Fitting a minibinder to a strand edge and a greasy loop

An exposed strand edge asks for backbone hydrogen bonds, a greasy loop asks for nonpolar cover, and acidic side chains ask for polar partners. This site, on a pyruvate/ketoisovalerate oxidoreductase catalytic domain-containing protein from Eubacteriales, presents all of these side by side to a 64-residue minibinder. Every structure and binding outcome here comes from computation, not experiment.

Target sequence: MKNTWRVILSGSGGQGIGVAGKILAEAAFLQEFNTAQSQTYGAGARGDLSQSGIIISSDDILFPLIERPDLLVILNNKSYERFASFLGSNGDGTVLIYDMDYAQPPKDKVNPQSLGFAVVNKAREIFSEKGACMVALGILTKLWIPLEKTNVQQAIQEAFPGKAGFQNIKCFEEGFKLAENYPL

Starting binder sequence: DDVTPADVARAKEVMAAFFSRMGIPVTKEQLRVVQDGDYVYVYLPDGDFVRMRLDLMRRRLRYH

Computed backbone of the complex, before any changes:
């Protein structure tokens, strides 16, 4: 049984990366997992990139930084240079989840497990690309991370009061639904 | 439950070593430790941060 998930969410500043990291960590905490979160902009001139790392574990977390992610979400094509050490020929052990419309990987950065979804466009259909990471959390929760949907929904409501909460929960639910239709 | 000056000093020492392992050139003196509720944040000078719950941070401090 897998007991630890190391997740990196990466995209632009308008896609809700930092708050999504907090939501993922809070949802995991509600199920009594240990969590560590990092918000990293990195060194360099890439400007508008945003990155959140989240470790979720049923064990103690002895090293709270991610040396290699199990799950790498890329919602902006500018992220591929930053993560080259986990991609392509270096990509064994890391699942790449990418936005199929706006962040399709270059051929040399396709991992053995690479999955594309219409993440940004689904969020825009619902209300705004601000919800893109909630769509991504839905996908992650369906396919890899054993979080209860109700705990994720609760964490979203706590982070977004009112109408924004409903919009972001819908994004999460539609992401989960996208992943239900995905044949593995 | 409040973070103590001893917690702060130890967290800076441990986290500086962890950042060094990741190739991030910071010293413990450059780190700032901030508590918000049950969470402890360790900030780098550029605003990057790591956070975890205080009880988890303290369990790690006993090993180091």
């Amino acid at each position: 049984m897998k007991n630890t998930w190391r997740v990196i969410l990466s995209g632009s500043g308008g896609q809700g990366i930092g708050v999504a990291g907090k939501i993922l960590a809070e949802a995991a905490f509600l199920q009594e997992f240990n969590t560590a979160q990092s918000q990293t902009y990195g060194a360099g001139a890439r400007g508008d990139l945003s990155q959140s790392g989240i470790i979720i574990s049923s064990d103690d977390i002895l090293f709270p930084l991610i040396e290699r992610p199990d799950l790498l979400v890329i919602l902006n094509n500018k992220s591929y240079e930053r993560f080259a050490s986990f991609l392509g020929s270096n990509g064994d052990g890391t699942v790449l989840i990418y936005d199929m419309d706006y962040a399709q990987p270059p051929k040399d950065k396709v991992n053995p497990q690479s999955l594309g979804f219409a993440v940004v466009n689904k969020a825009r259909e619902i209300f705004s690309e601000k919800g893109a990471c909630m769509v991504a959390l839905g996908i992650l929760t369906k396919l890899w991370i054993p979080l209860e949907k109700t705990n994720v929904q609760q964490a979203i409501q706590e982070a977004f009061p009112g109408k924004a909460g409903f919009q972001n929960i819908k994004c999460f639910e539609e992401g989960f639904k996208l992943a239900e239709n995905y044949p593995l | 439950d409040d973070v103590t000056p001893a917690d702060v000093a130890r967290a800076k020492e441990v986290m500086a070593a962890f950042f060094s392992r990741m190739g991030i050139p910071v010293t413990k003196e450059q780190l700032r430790v901030v508590q918000d509720g049950d969470y402890v944040y360790v900030y780098l000078p550029d605003g990057d941060f790591v956070r975890m719950r205080l009880d988890l941070m303290r369990r790690r401090l006993r090993y180091h």

In the starting model, the binder's third strand pairs with target Q37 and Q39. Its two helices meet the target loop that carries I61, L62, F63, P64 and L65, flanked by the acids D60 and E67. Each trial is compared with the reference, the best design so far, which at first is the starting binder. Substitutions always belong to the binder.

Trial 1 combines F19I and R51N, and computed binding goes down sharply. In the reference, F19 in the first helix rests against target L65, while R51 in the third strand lies along target K22 and hydrogen bonds to Q37. Both replacements are shorter and may fall short of these partners, but the variant has no reliable placement on the target to confirm this.

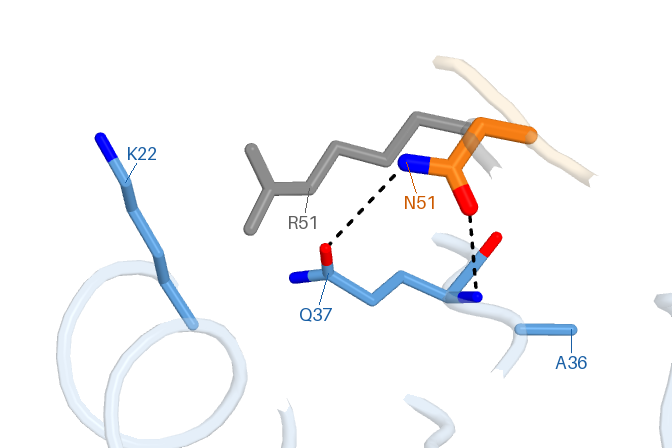
R51N is shown near target K22, A36 and Q37, with the old side chain gray, the new one orange and target residues blue. The close-ups each come from a single predicted structure, whose polar contacts are dashed; the text follows the consensus of the predictions, so the two can differ.

With R21A and D48T in trial 2, computed binding goes far down. R21, in the first helix, normally touches target F63 and forms a salt bridge with E67. D48, in the third strand, touches target T40 and hydrogen bonds to the backbone of Y41. The new arrangement is uncertain, but alanine cannot form a salt bridge, and threonine may be a poor stand-in for the carboxylate.

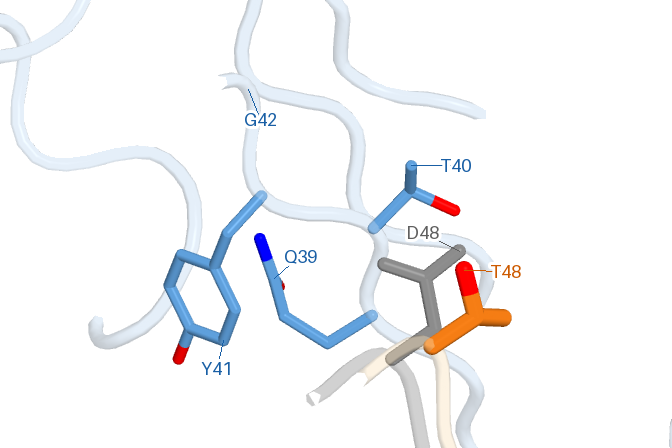
D48T is shown beside target Q39, T40, Y41 and G42.

Trial 3 makes R21M and F49N, and computed binding goes down steeply. Methionine keeps the contact with target F63 but gives up the salt bridge to E67. In the third strand, asparagine keeps the backbone hydrogen bond to target Q39 but loses the ring's packing against that residue. Strand pairing survives, which suggests that side chains contribute much beyond it.

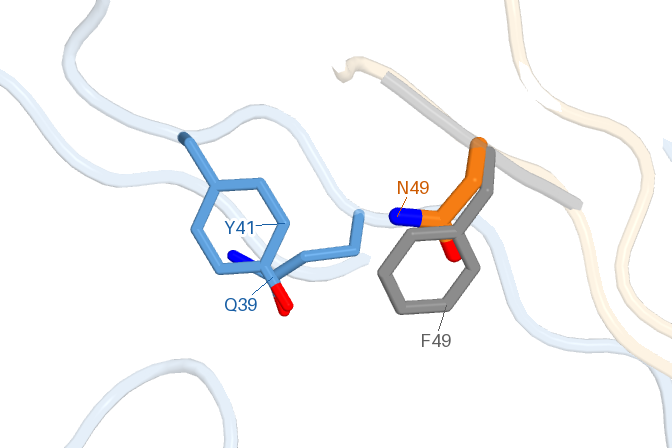
F49N is shown with target Q39 and Y41.

M22K and R59Q, in trial 4, send computed binding a long way down. M22 in the first helix nestles among target F63, L65 and E67, and R59 in the second helix hydrogen bonds to target N34 and pairs with D60. No dependable complex emerges. Plausibly, lysine brings a charge onto a largely greasy patch while glutamine removes one from beside an acid.

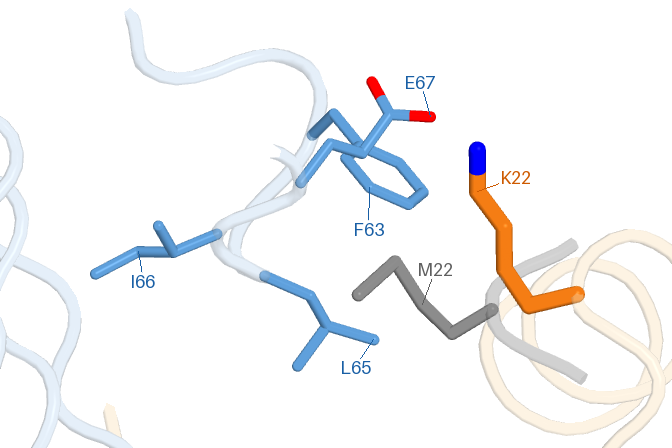
M22K is overlaid on the reference pose near target F63, L65, I66 and E67.

In trial 5 the substitutions are R21G and R51E, and computed binding goes down heavily. Glycine removes the side chain that reaches target F63 and E67, and it tends to loosen helices. Glutamate might seem a good partner for target K22, but it is shorter than arginine and its side chain cannot donate hydrogen bonds. The modelled complex is too uncertain to separate these effects.

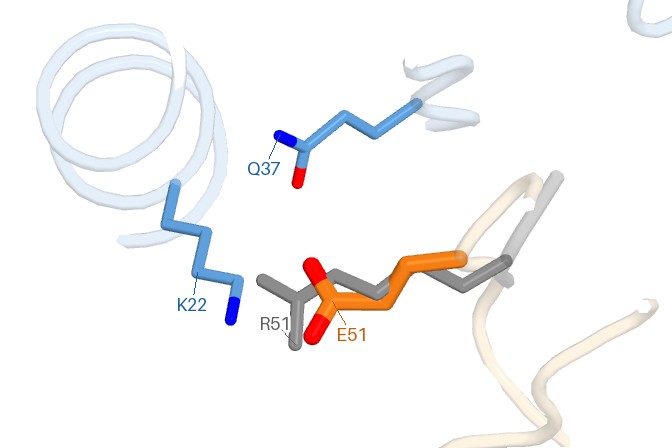
R51E is overlaid on the reference pose beside target K22 and Q37.

Trial 6 pairs R53M with L56F, and computed binding goes down by a wide margin. R53 in the third strand leans on target F29, and L56 in the second helix meets target I61. Both replacements are hydrophobic, yet the binder finds no convincing position, so shape may count for more here than greasiness alone.

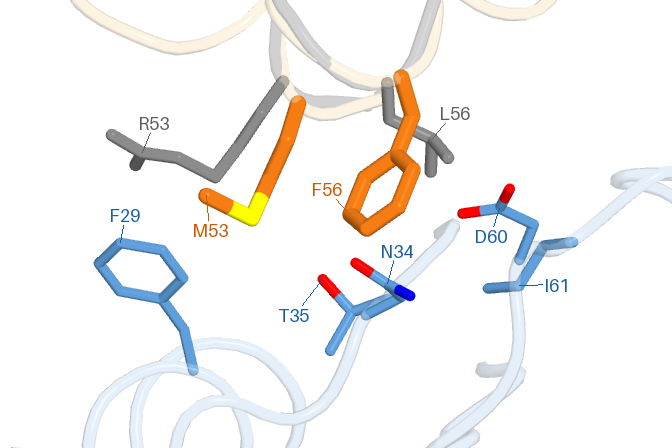
L56F and R53M are overlaid on the reference pose with target F29, N34, D60 and I61.

For F18R and M22Y, both in the first helix, computed binding goes down in trial 7. Arginine retains the contact F18 makes with target F63 but loses P64. Tyrosine keeps methionine's partners and adds target I66, including a hydrogen bond to its backbone. Elsewhere, binder M15 and F19 gain target F63, and binder Y39 hydrogen bonds to target E26. However, binder R21 loses both F63 and its salt bridge to E67, and the losses appear to outweigh the gains.

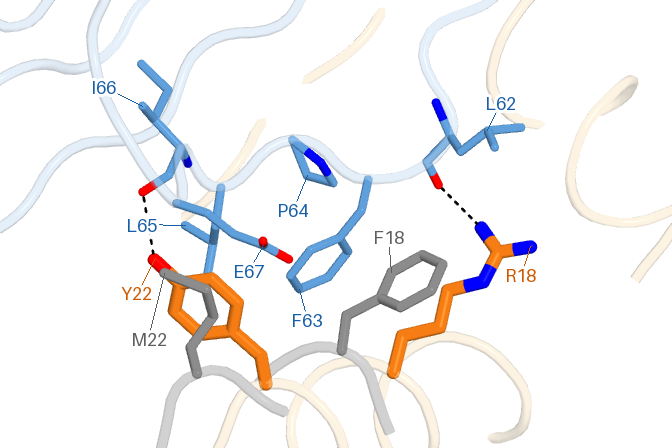
M22Y and F18R are shown along the target loop from L62 to E67.

Trial 8 introduces Y41R and D48V, and computed binding goes down greatly. The binder's Y41, in its second strand, only grazes target K22, whereas D48 hydrogen bonds to the backbone of the target's own Y41. A valine side chain cannot make that bond. This is a likely cost, although the unresolved complex leaves the arginine's share unknown.

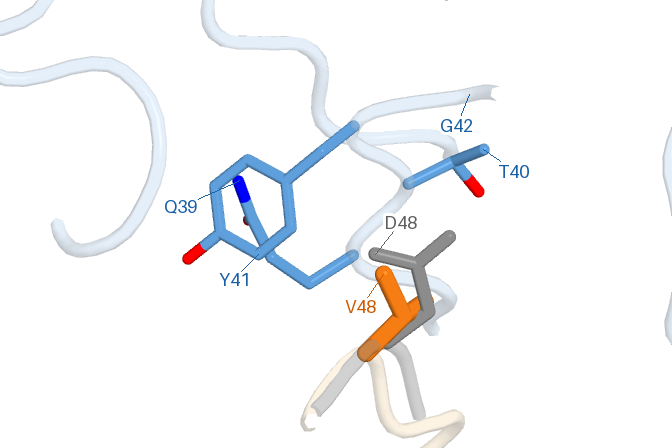
D48V is overlaid on the reference pose near target Q39, T40, Y41 and G42.

When trial 9 applies F19V and D48M, computed binding goes down sharply. Valine offers target L65 much less surface than phenylalanine does, and methionine has no carboxylate for the backbone of target Y41. The variant cannot be placed with confidence. Each replacement of D48 accompanies a large fall, which suggests that its hydrogen bond matters, though none is tested alone.

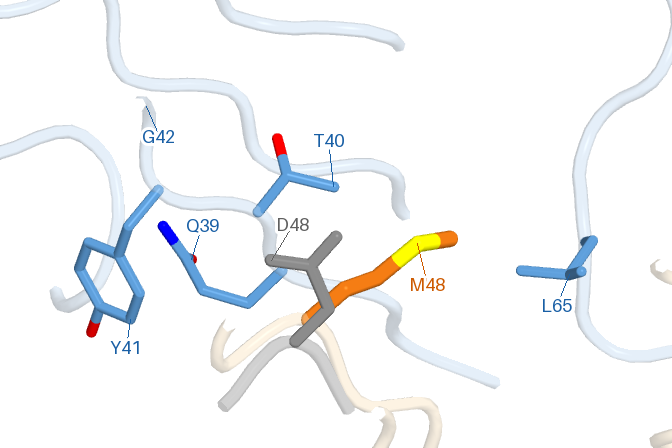
D48M is shown with target Q39, T40, Y41, G42 and L65.

Trial 10 brings F18H together with R59E, and computed binding goes far down. Histidine puts a more polar ring where F18 covers target F63 and P64. Glutamate puts a negative charge where R59 pairs with target D60. Repulsion between the acids is a reasonable inference, but there is no trustworthy structure in which to check it.

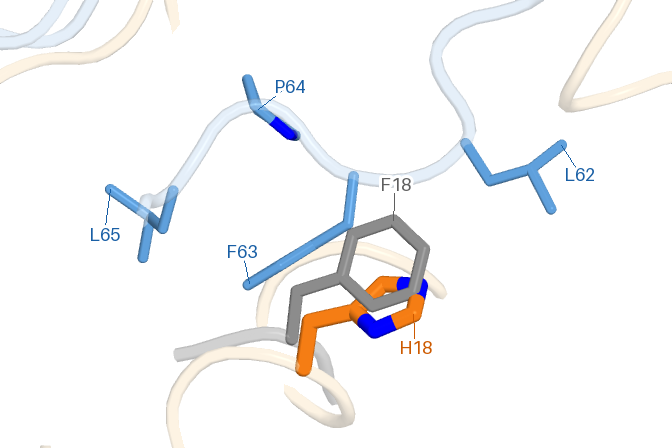
F18H is shown beside target L62, F63, P64 and L65.

Under R21D and R59E in trial 11, computed binding goes down steeply. The reference arginines form salt bridges at opposite ends of the target loop, with E67 and D60 respectively. Reversing both charges would set acid against acid at each end, which may be why the prediction settles on no clear complex.

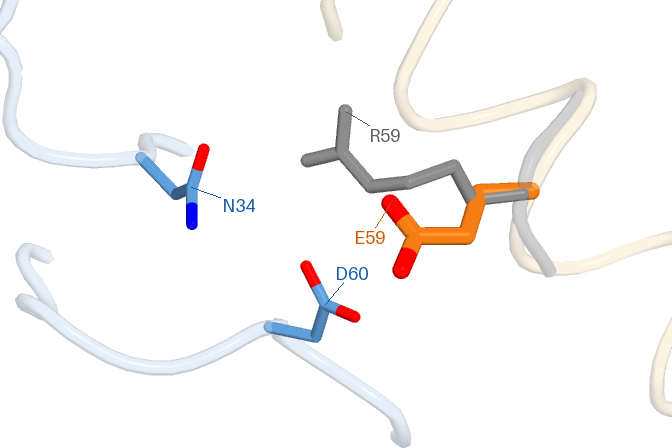
R59E is overlaid on the reference pose next to target N34 and D60.

Trial 12 tests Y39F and R51F, and computed binding goes down a great deal. Y39, in the second strand, only brushes target E26 and here loses its hydroxyl. At position 51, a rigid nonpolar ring replaces a flexible polar chain beside target K22 and Q37. That seems a poor chemical match, although the variant's own contacts remain uncertain.

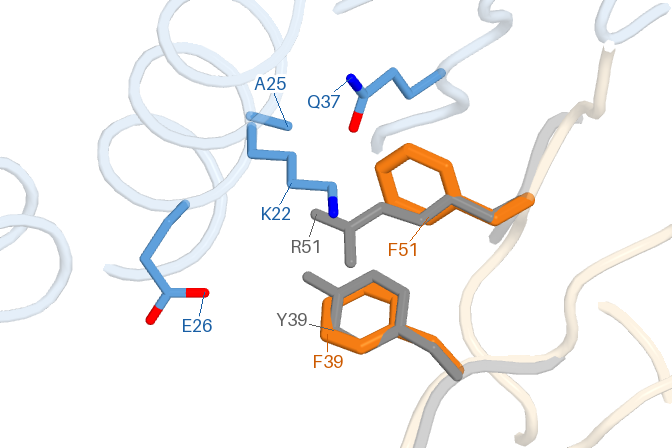
R51F and Y39F are overlaid on the reference pose with target K22, A25, E26 and Q37.

R59W and R60A, neighbors in the second helix, take computed binding far down in trial 13. Tryptophan cannot reproduce the charge pairing with target D60, and alanine is probably too short to lie against target I61 and L62 as R60 does. The helix may lose its hold on this end of the loop, but no reliable geometry is available.

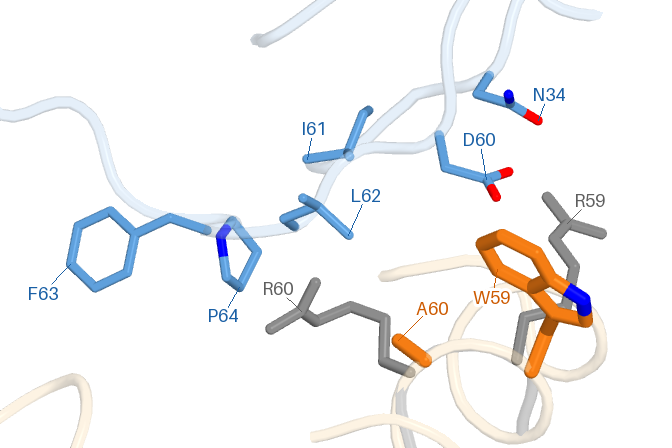
R60A and R59W are overlaid on the reference pose near target N34 and D60 through P64.

Trial 14 combines M15L and M22Y, and computed binding goes down heavily. In the first helix, leucine only skims target P64, where M15 sits firmly. Tyrosine touches target F63 and hydrogen bonds to E67 but gives up L65. Binder F19 gains target F63, while F18 loses P64 and R21 loses F63 and its salt bridge. Both variants carrying M22Y lose these R21 contacts, suggesting that the bulky ring displaces its neighbor.

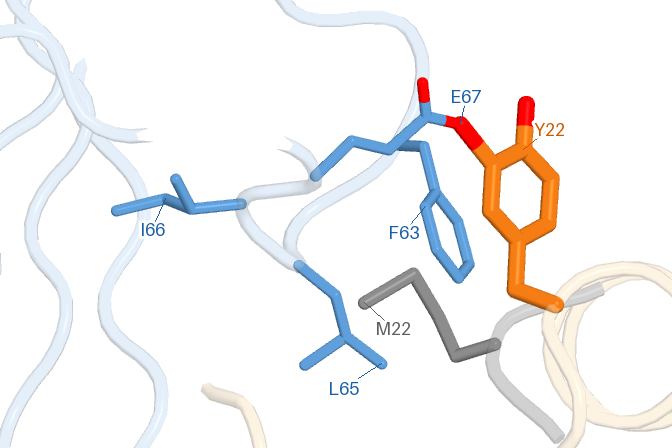
M22Y is shown among target F63, L65, I66 and E67.

Trial 15 makes P25K and L44R, and computed binding goes up. Position 25 lies in a loop and position 44 in the second strand, and neither touches the target consistently before or after. The contact gained is elsewhere, between binder M52 and target A36. The contacts do not really explain the result, although added positive charge near an acidic site or a small shift in the fold might contribute. Both substitutions are carried forward into the new reference.

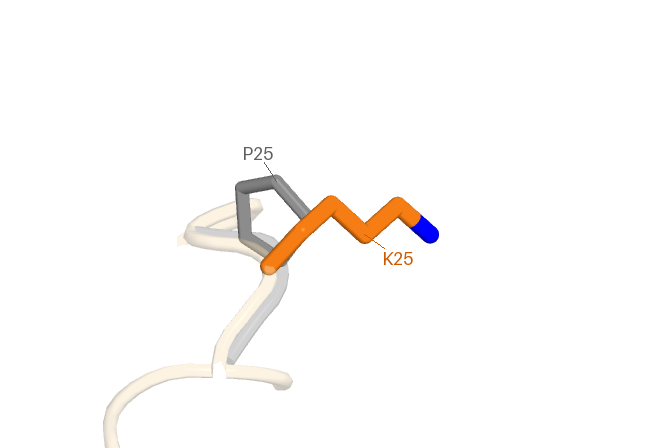
P25K is shown with no target residue near enough to draw.

With F18I and R60M in trial 16, computed binding goes up. Isoleucine keeps target F63 and exchanges P64 for L65. At position 60, the reference arginine touches target L62 and hydrogen bonds to its backbone, whereas methionine drops that bond and covers both L62 and P64. Binder H64 now bonds to the L62 backbone, binder Y63 settles against L62, and binder L56 gains target D60. The two helices seem to share the greasy loop more effectively, though neither substitution can be credited alone. This variant becomes the reference.

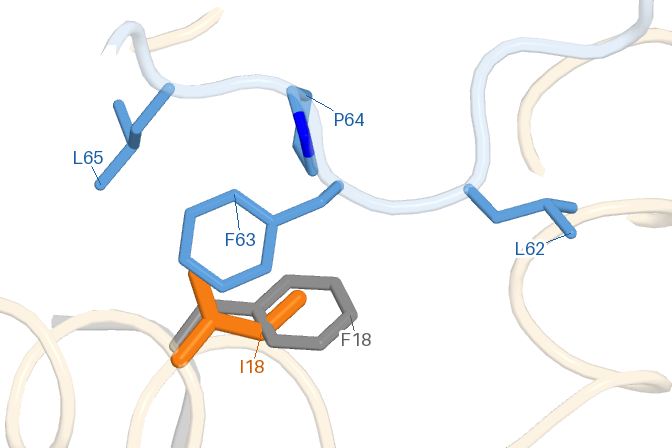
F18I is shown beside target L62, F63, P64 and L65.

Trial 17 introduces M22R and Y63F, and computed binding stays about level. Arginine keeps target L65 and E67 and hydrogen bonds to the backbone of I66, but both it and binder I18 lose target F63. That ring is instead met by binder H64 and by the new phenylalanine in the second helix, which also retains target L62. Gains and losses appear to cancel, and the reference is kept.

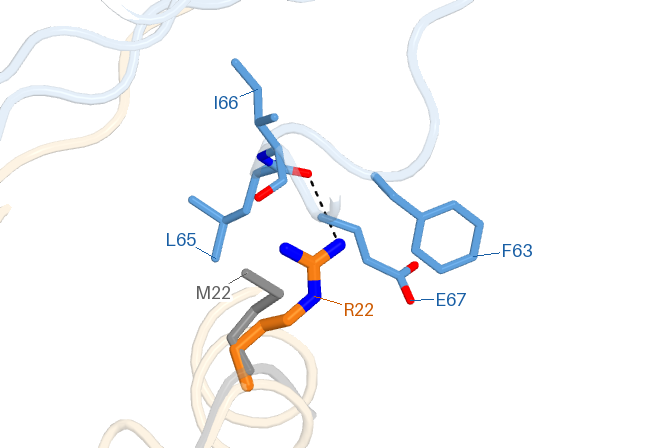
M22R is shown among target F63, L65, I66 and E67.

Y39V and L56R, in trial 18, leave computed binding essentially unchanged. Valine gives up the tyrosine's faint contacts with target E26 and T35. Arginine trades leucine's packing against target N34, D60 and I61 for a hydrogen bond to N34. Binder R51 shifts its packing from target K22 to Q37, and R59 no longer presses against D60. The new contacts may offset the lost ones, and neither substitution is carried forward.

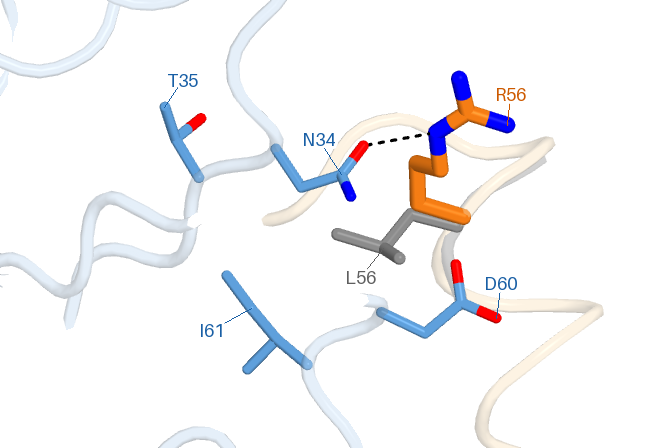
L56R is shown with target N34, T35, D60 and I61.

The best design overall is the one from trial 16, carrying F18I, P25K, L44R and R60M. Its computed binding is far above that of the start, and its interface is predicted with confidence.

Final binder sequence: DDVTPADVARAKEVMAAIFSRMGIKVTKEQLRVVQDGDYVYVYRPDGDFVRMRLDLMRRMLRYH

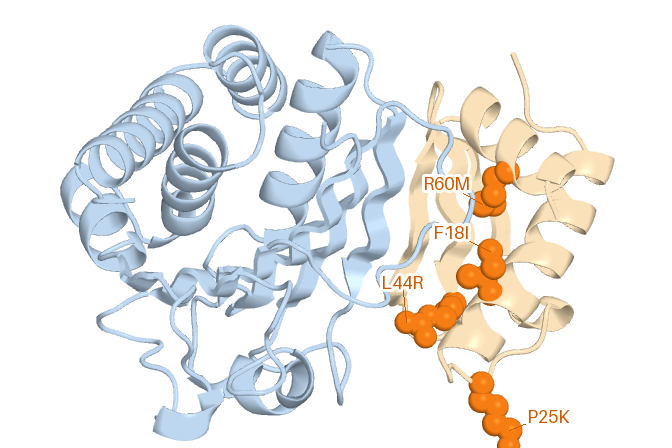
The whole final complex is shown with the target pale blue, the binder pale orange and the side chains that differ from the start as orange spheres.

Because the substitutions come in pairs, what this target wants at any single position is an inference. Along the strand edge, the predictions favor backbone pairing from binder positions 49 and 51 to target Q39 and Q37. They favor supporting it with a carboxylate at 48 for the backbone of target Y41, an aromatic ring at 49, and a long hydrogen bond donor at 51, with R53 resting against target F29.

Over the loop, the predictions favor nonpolar side chains at binder positions 15, 18, 19, 22 and 60 to cover target L62 through L65, bracketed by arginines at 21 and 59 for target E67 and D60. Lysine at 25 and arginine at 44 are favored together, without steady target contact. There is some latitude at 22, 39, 56 and 63, including arginine at 22 or 56 where it finds a hydrogen bond. The predictions disfavor variants that remove or reverse the bracketing charges, replace D48 or R51, shrink F19, or place a tyrosine at 22 beside the R21 salt bridge.